# Mutating a Minibinder Against a Methanothrix UPF0146 Protein

The target is a UPF0146 family protein from Methanothrix sp.

Target sequence: MKGDQLKGDQAEGDQAEGDQTEGDQTEGDQTEGDQLKGDQLKGDQLKGDQLKGDQLEKDLAKGDQLEKDLAKGDPAERDLAEFIAKHYSGRVAEVGVGHRPHLARMLLDLGLDPILTDREERLLDGMRVEKDDIFAPRWEIYQGAALIYSIRPPLEMQLAIGELAAALGADIILRPLQDEVADLPGFKRRLVNSGRASFYLFRMKD

Starting binder sequence: NGETGEERRLRKELKAGAKIYKPKGRELKSLKQRLAAAEKSGDEEEAARLREQVSKVFEEFLAYFREYSRIHNLL

Structure prediction before any mutation:
């Protein structure tokens, strides 16, 4: 029931109730089964050939520190965390966390219980990342989650998140790269601007 | 040209699909609630049985919902 408590004056009454959705781009077909692909595709792949997937985890440890440093100065991510903590309690799930622990860290500090999943198991900033294939998810990982959220998910992952959230009865928040957001069957999509954060909130249709 | 007929058929398939996955969703919700209660009470035999049922119905729901989603995306 929680997930419905958006701040009444800002969350629901706007035109975020818009039913139509557009402007998606799929990154598509790379499978979640290859543990290196998601991390390789998220941006570190762009840096040159020694940042290819053959030692991605080790090289990303350096990139992980840089991302931590940048997140300390990212007010949009703080505003997103505050929105989530204001409207949800208890367990929330970050799908496709990659090597970016800062949002989950902020949610922990705000009293939520974030769980982190990715196609590769790891330890990020003292938080366990559960290995899960979002295209064949283990529902037990997500038990009790009121919200599934994901930062910069590819379009195929967005669709899979929609399927999982529908089965769990959870809301969805997606913060896509640019404007690449899917229409998720069964959900109403609403663009939310909260402080400096801009993201999409999905709720199951009646 | 037939485009309208095709859209009509797809919308009928969507309605039929919703009549299947939605009851499965309600069944899944009920099983999850019963599982949570069994876990809270420490009834591990019942919890184990319910986990198996949740897993089965979860997979059935995903299968029906994915087909619904596929049809939705054709429109």
């Amino acid at each position: 029931m929680k997930g419905d408590q958006l701040k009444g004056d800002q969350a629901e009454g706007d035109q975020a109730e818009g039913d139509q959705t557009e402007g998606d781009q799929t990154e598509g077909d790379q499978t979640e089964g290859d543990q290196l692909k998601g991390d390789q595709l998220k941006g570190d792949q762009l840096k040159g050939d020694q940042l290819k997937g053959d030692q991605l985890e080790k090289d990303l440890a350096k990139g992980d520190q840089l991302e931590k440093d940048l997140a300390k100065g990212d007010p949009a991510e703080r505003d997103l965390a505050e929105f989530i903590a204001k409207h949800y309690s208890g367990r929330v799930a970050e799908v496709g966390v990659g090597h970016r622990p800062h949002l989950a860290r902020m949610l922990l500090d705000l009293g939520l219980d974030p769980i982190l999943t990715d196609r590769e198991e790891r330890l990020l900033d003292g938080m366990r990342v559960e290995k899960d294939d979002i295209f064949a998810p283990r529902w037990e990982i997500y038990q009790g989650a009121a919200l599934i959220y994901s930062i910069r998910p590819p379009l195929e992952m967005q669709l899979a998140i929609g399927e999982l959230a529908a089965a769990l009865g959870a809301d969805i928040i997606l913060r896509p790269l640019q404007d690449e957001v899917a229409d998720l069957p069964g959900f109403k999509r609403r663009l939310v601007n909260s402080g400096r954060a801009s993201f999409y909130l999905f709720r199951m249709k009646d | 040209n037939g485009e309208t007929g095709e859209e009509r058929r797809l919308r009928k398939e969507l309605k039929a699909g919703a009549k299947i996955y939605k009851p499965k969703g309600r069944e899944l919700k009920s099983l999850k609630q019963r599982l949570a209660a069994a876990e809270k009470s420490g009834d591990e035999e019942e919890a184990a049985r319910l986990r198996e049922q949740v897993s089965k119905v979860f997979e059935e729901f995903l299968a029906y919902f994915r087909e619904y989603s596929r049809i939705h995306n054709l429109l």

All structures and binding effects described here are computed, not measured.

## 1. S69F

If the binder takes on S69F, its engagement with the target will likely be severely impaired. In the starting design, which serves as the reference, S69 of the second helix rests against target P185. The mutant cannot be placed reliably on the target, which suggests that this snug spot beside a loop cannot accommodate a phenyl ring. Serine is retained.

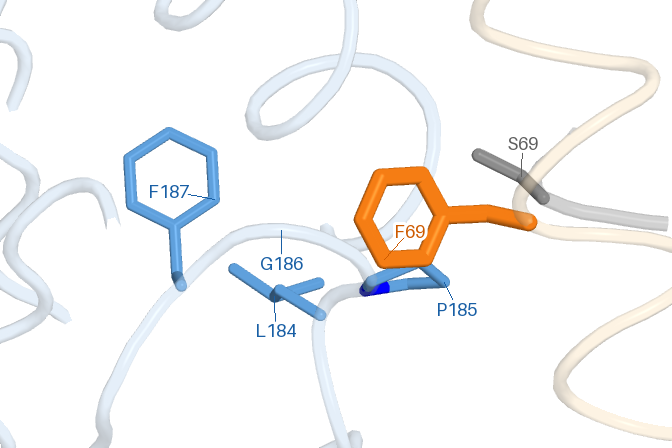
S69F laid onto the reference pose near target L184, P185, G186 and F187, with the old side chain in gray, the new one in orange and target residues in blue. In every panel, a dashed line is a polar contact in that particular model; the text goes by what most predictions agree on, which may be fewer bonds.

## 2. F61Y

The F61Y change seems to hurt predicted binding badly. Binder F61, in the second helix, lies over target A166 and A167, whereas the mutant has no dependable binding mode. Tyrosine adds only a hydroxyl, but alanine side chains offer it no hydrogen bond, so the cost may be that of burying an unpaired polar group. The reference stands.

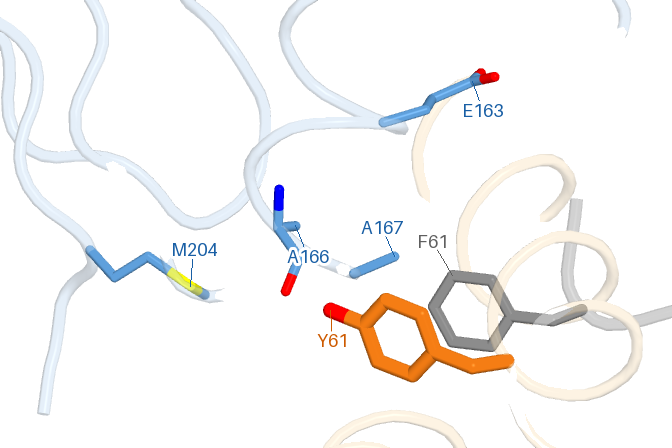
F61Y with target E163, A166, A167 and M204.

## 3. K22N

The K22N mutant is expected to associate far less readily than the reference. K22, in the binder's first helix, only grazes target D206, yet with asparagine the placement of the binder becomes uncertain. Losing a long, positive side chain near the target's acidic C-terminus may matter, although so faint a contact hardly explains the size of the effect. Lysine stays.

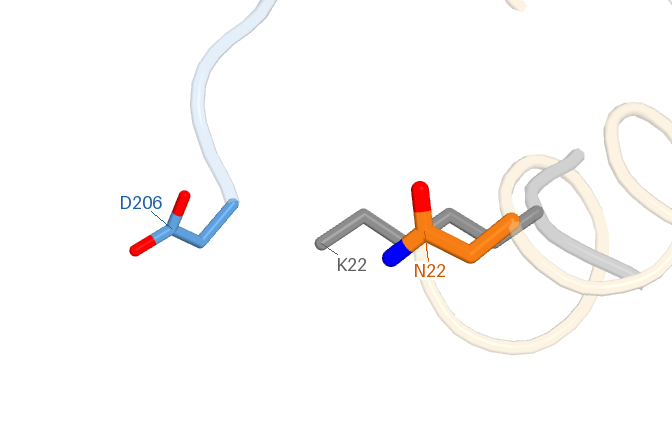
K22N superimposed on the reference pose beside target D206.

## 4. L28S

For L28S, predicted affinity is sharply down. L28 of the binder's first helix covers target A167, and no convincing complex emerges with serine in its place. A short, polar side chain probably leaves this nonpolar spot uncovered, and serine also favors a helix less than leucine does. The mutation is dropped.

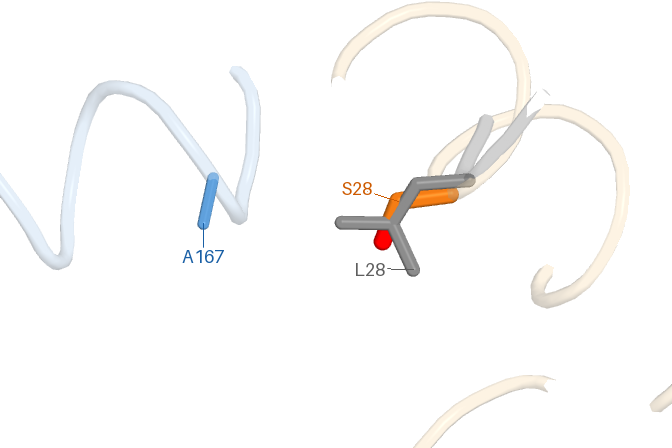
L28S overlaid on the reference pose next to target A167.

## 5. G25S

Modelled engagement of the target strengthens with G25S. The glycine, in the binder's first helix, has no lasting contact with the target, and the serine merely brushes target A166. That touch explains little; replacing a flexible glycine may instead help by steadying the helix. The G25S mutant becomes the reference.

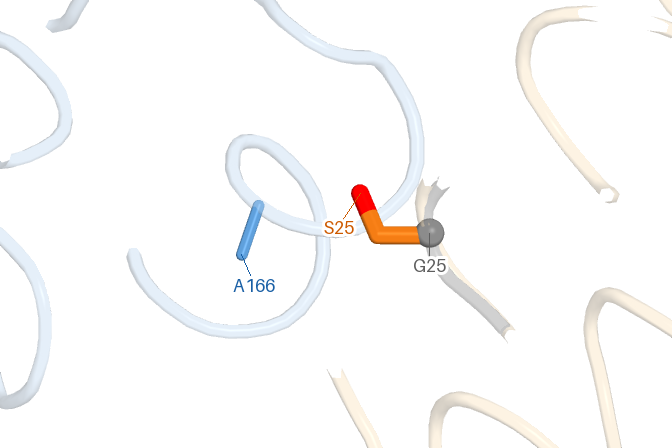
G25S near target A166, with the previous binder laid onto the mutant's pose.

## 6. H72Y

With H72Y added, the binder's engagement will likely stay about the same. H72, late in the second helix, leans on target P185. Tyrosine keeps that contact and adds a hydrogen bond to target D183. Either ring apparently suits the proline, and the new bond may do little more than replace one to water. The reference keeps histidine.

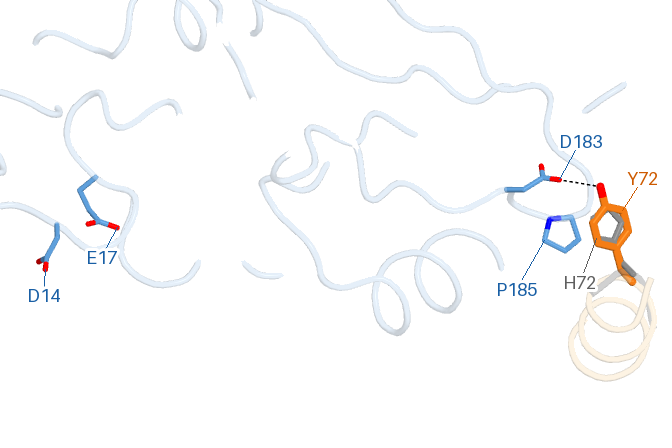
H72Y with target D183 and P185, along with D14 and E17.

## 7. S55N

The S55N change appears to weaken computed binding. S55, in the binder's second helix, forms a hydrogen bond with target W139. Asparagine also bonds to W139 and presses against it too, but binder R51 loses its own contact with that tryptophan. The larger side chain plausibly disturbs the neighboring packing, and it is not carried forward.

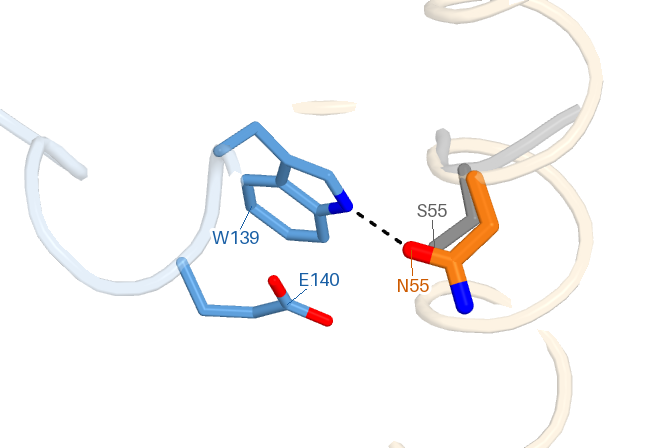
S55N beside target W139 and E140.

## 8. F58V

The F58V mutant is predicted to bind much less readily than the reference. F58, in the binder's second helix, nestles among target P137, W139, L164 and A167. Valine makes no persistent contact, and the binder changes position. Binder L62 picks up target A167, but binder L35 and R51 leave target W139, and the hydrogen bond from binder E39 to target Q143 breaks. The phenyl ring seems to be an anchor whose shape valine cannot reproduce, and it stays.

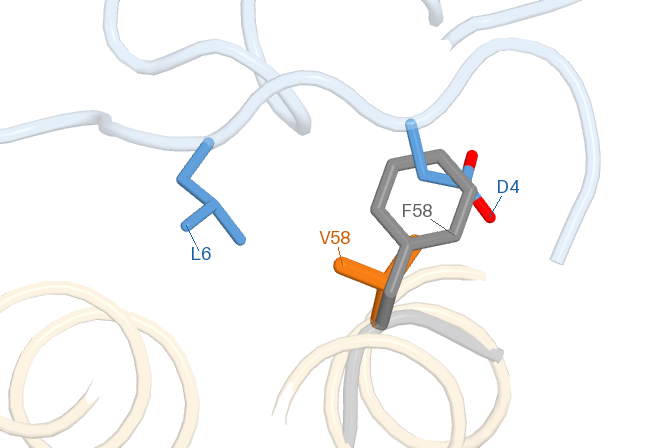
F58V with target D4 and L6, the reference binder being laid onto the mutant's pose.

## 9. F58Y

Computed affinity falls steeply with F58Y. Where binder F58 fits against target P137, W139, L164 and A167, tyrosine yields no trustworthy arrangement of the complex. An aromatic ring alone is evidently insufficient. As at binder position 61, the added hydroxyl may be too polar for its surroundings or may simply lack room. The reference is unchanged.

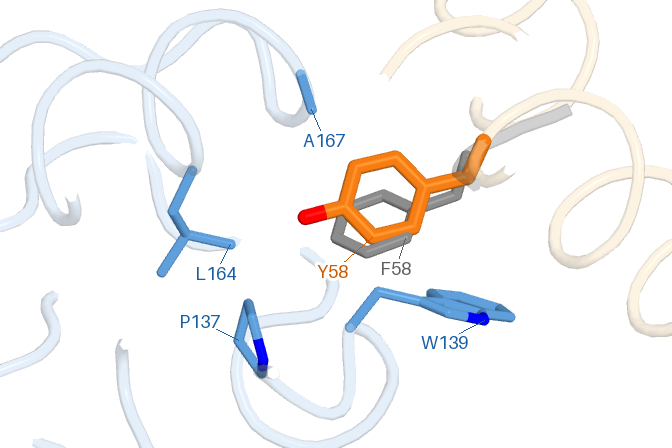
F58Y placed on the reference pose among target P137, W139, L164 and A167.

## 10. F58W

Predicted engagement wanes with F58W, though less drastically than with valine or tyrosine. Binder W58 keeps the partners of phenylalanine, reaches target L168 and forms a hydrogen bond to the backbone of target P137. These gains do not account for the decline, which may reflect strain in fitting the larger ring. Taken together, the substitutions suggest a site matched to phenylalanine in both size and lack of polarity, and F58 remains.

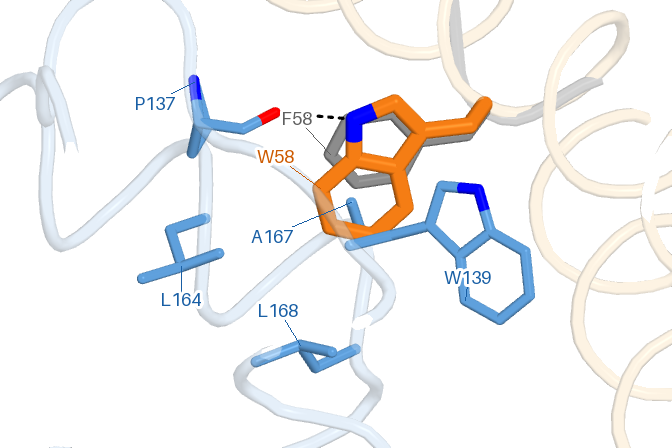
F58W among target P137, W139, L164, A167 and L168.

## 11. K29M

If the binder acquires K29M, its hold on the target is expected to be greatly weakened. K29, in the first helix, has no regular partner on the target, and methionine only skims target G169. The binder nevertheless shifts, separating its E39 from target Q143 and its R51 from target W139. Removing the charge may alter the preferred orientation, but the local contacts leave the cause unclear. The mutation is set aside.

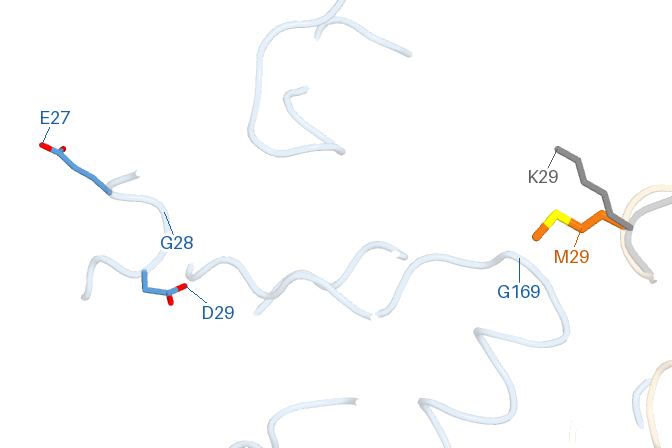
K29M with target E27, G28, D29 and G169.

## 12. N73H

The N73H change seems to do next to nothing for predicted binding. N73, at the end of the binder's second helix, is only just in contact with target P185. Histidine settles against that proline and forms a hydrogen bond to the backbone of target D183, while binder H72 also gains a bond to D183. As with H72Y, extra polar contacts at this edge may be offset by lost hydration. The reference stays as it is.

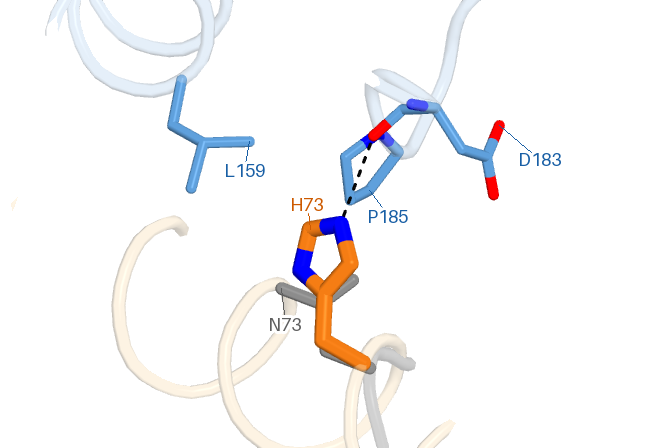
N73H with target L159, D183 and P185.

## 13. S55Q

The S55Q mutant is modelled as associating far less readily than the reference. Glutamine lies against target W139 but lacks the hydrogen bond that binder S55 makes to it. Binder R51 again loses W139, and binder E39 no longer bonds to target Q143. The penalty grows from asparagine to glutamine, which suggests that the position needs a polar group on a very short side chain. Serine is kept.

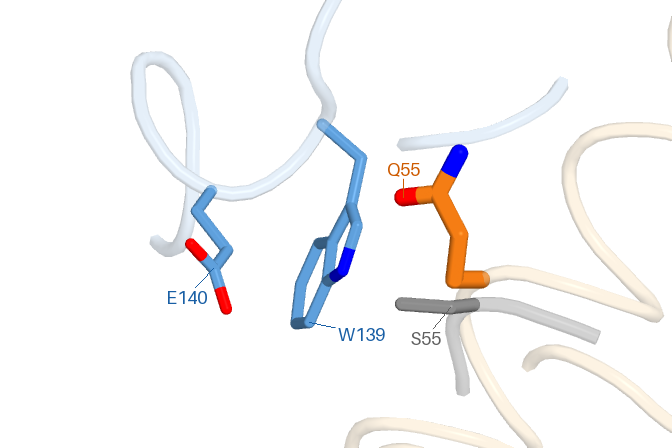
S55Q next to target W139 and E140.

## 14. S69P

With S69P, expected affinity is heavily reduced. Binder S69 sits against target P185, but the proline mutant finds no well-defined place on the target. Proline lacks the backbone amide hydrogen that a helix needs and probably distorts the end of the second helix. Along with S69F, this points to a close fit that tolerates neither bulk nor a bent backbone. The mutation is discarded.

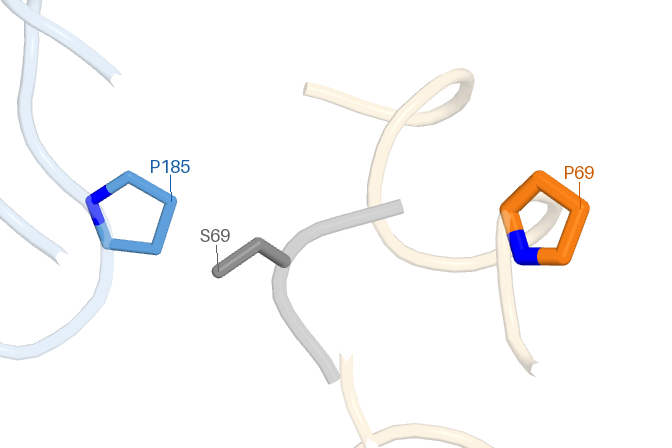
S69P superimposed on the reference pose at target P185.

## 15. K32Y

Computed engagement of the target intensifies with K32Y. K32, in the binder's first helix, forms hydrogen bonds to the backbone of target A167 and L168. Tyrosine preserves a bond to the A167 backbone and lays its ring against target W139 and L168, as the binder shifts position. The gain plausibly comes from covering more nonpolar surface while still providing a polar partner for the backbone. The mutation is carried forward alongside G25S.

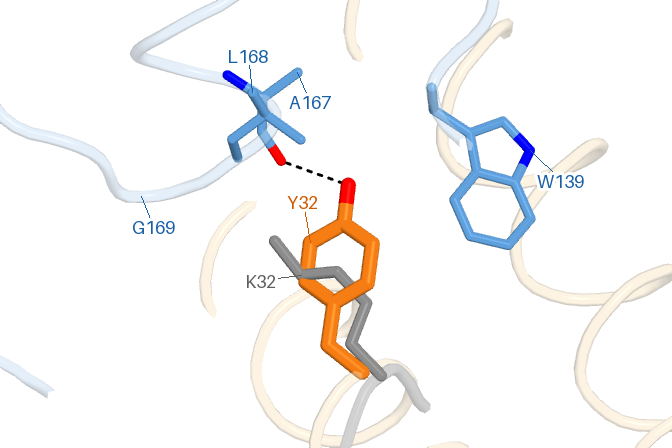
K32Y with target W139, A167, L168 and G169.

## The resulting design

The best design overall is G25S/K32Y. It is predicted to bind far better than the starting binder, and its interface is modelled with confidence.

Final binder sequence: NGETGEERRLRKELKAGAKIYKPKSRELKSLYQRLAAAEKSGDEEEAARLREQVSKVFEEFLAYFREYSRIHNLL

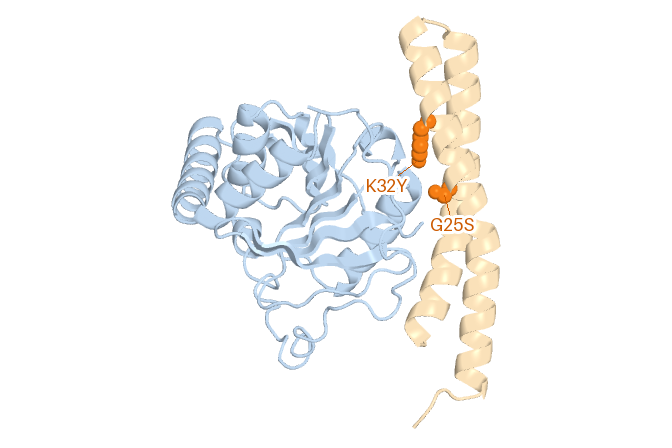
The whole final complex, with the target in pale blue, the binder in pale orange and the side chains introduced by G25S/K32Y as orange spheres.

## What the target wants from a binder

The predictions favor a binder that covers the nonpolar surface formed by target P137, W139, L164, A166, A167 and L168. At its center, binder position 58 does best with phenylalanine, ahead of smaller, larger or more polar replacements. Binder L28 and F61 supply nonpolar cover around target A167, while binder L35, R51 and V54 surround target W139. Tyrosine is preferred over lysine at binder position 32, where it both packs and hydrogen-bonds.

Serine is the favored residue among those tried at binder positions 25, 55 and 69, near target A166, W139 and P185, respectively. Lysine is worth keeping at binder position 22, which bonds to the backbone of target D206 in the final model, and at position 29, despite its lack of a steady partner. Binder E39 bonds to target Q143, and binder L62, F65 and R66 gather around target E163, with R66 forming a salt bridge, although no mutant tests these positions directly.

The predictions argue against adding a hydroxyl to binder F58 or F61, making L28 small and polar, lengthening S55, or putting a bulky ring or proline at position 69. Extra hydrogen bonds to target D183 bring no clear computed benefit. Added contacts appear to pay off only when the new side chain also suits the shape and polarity of its site.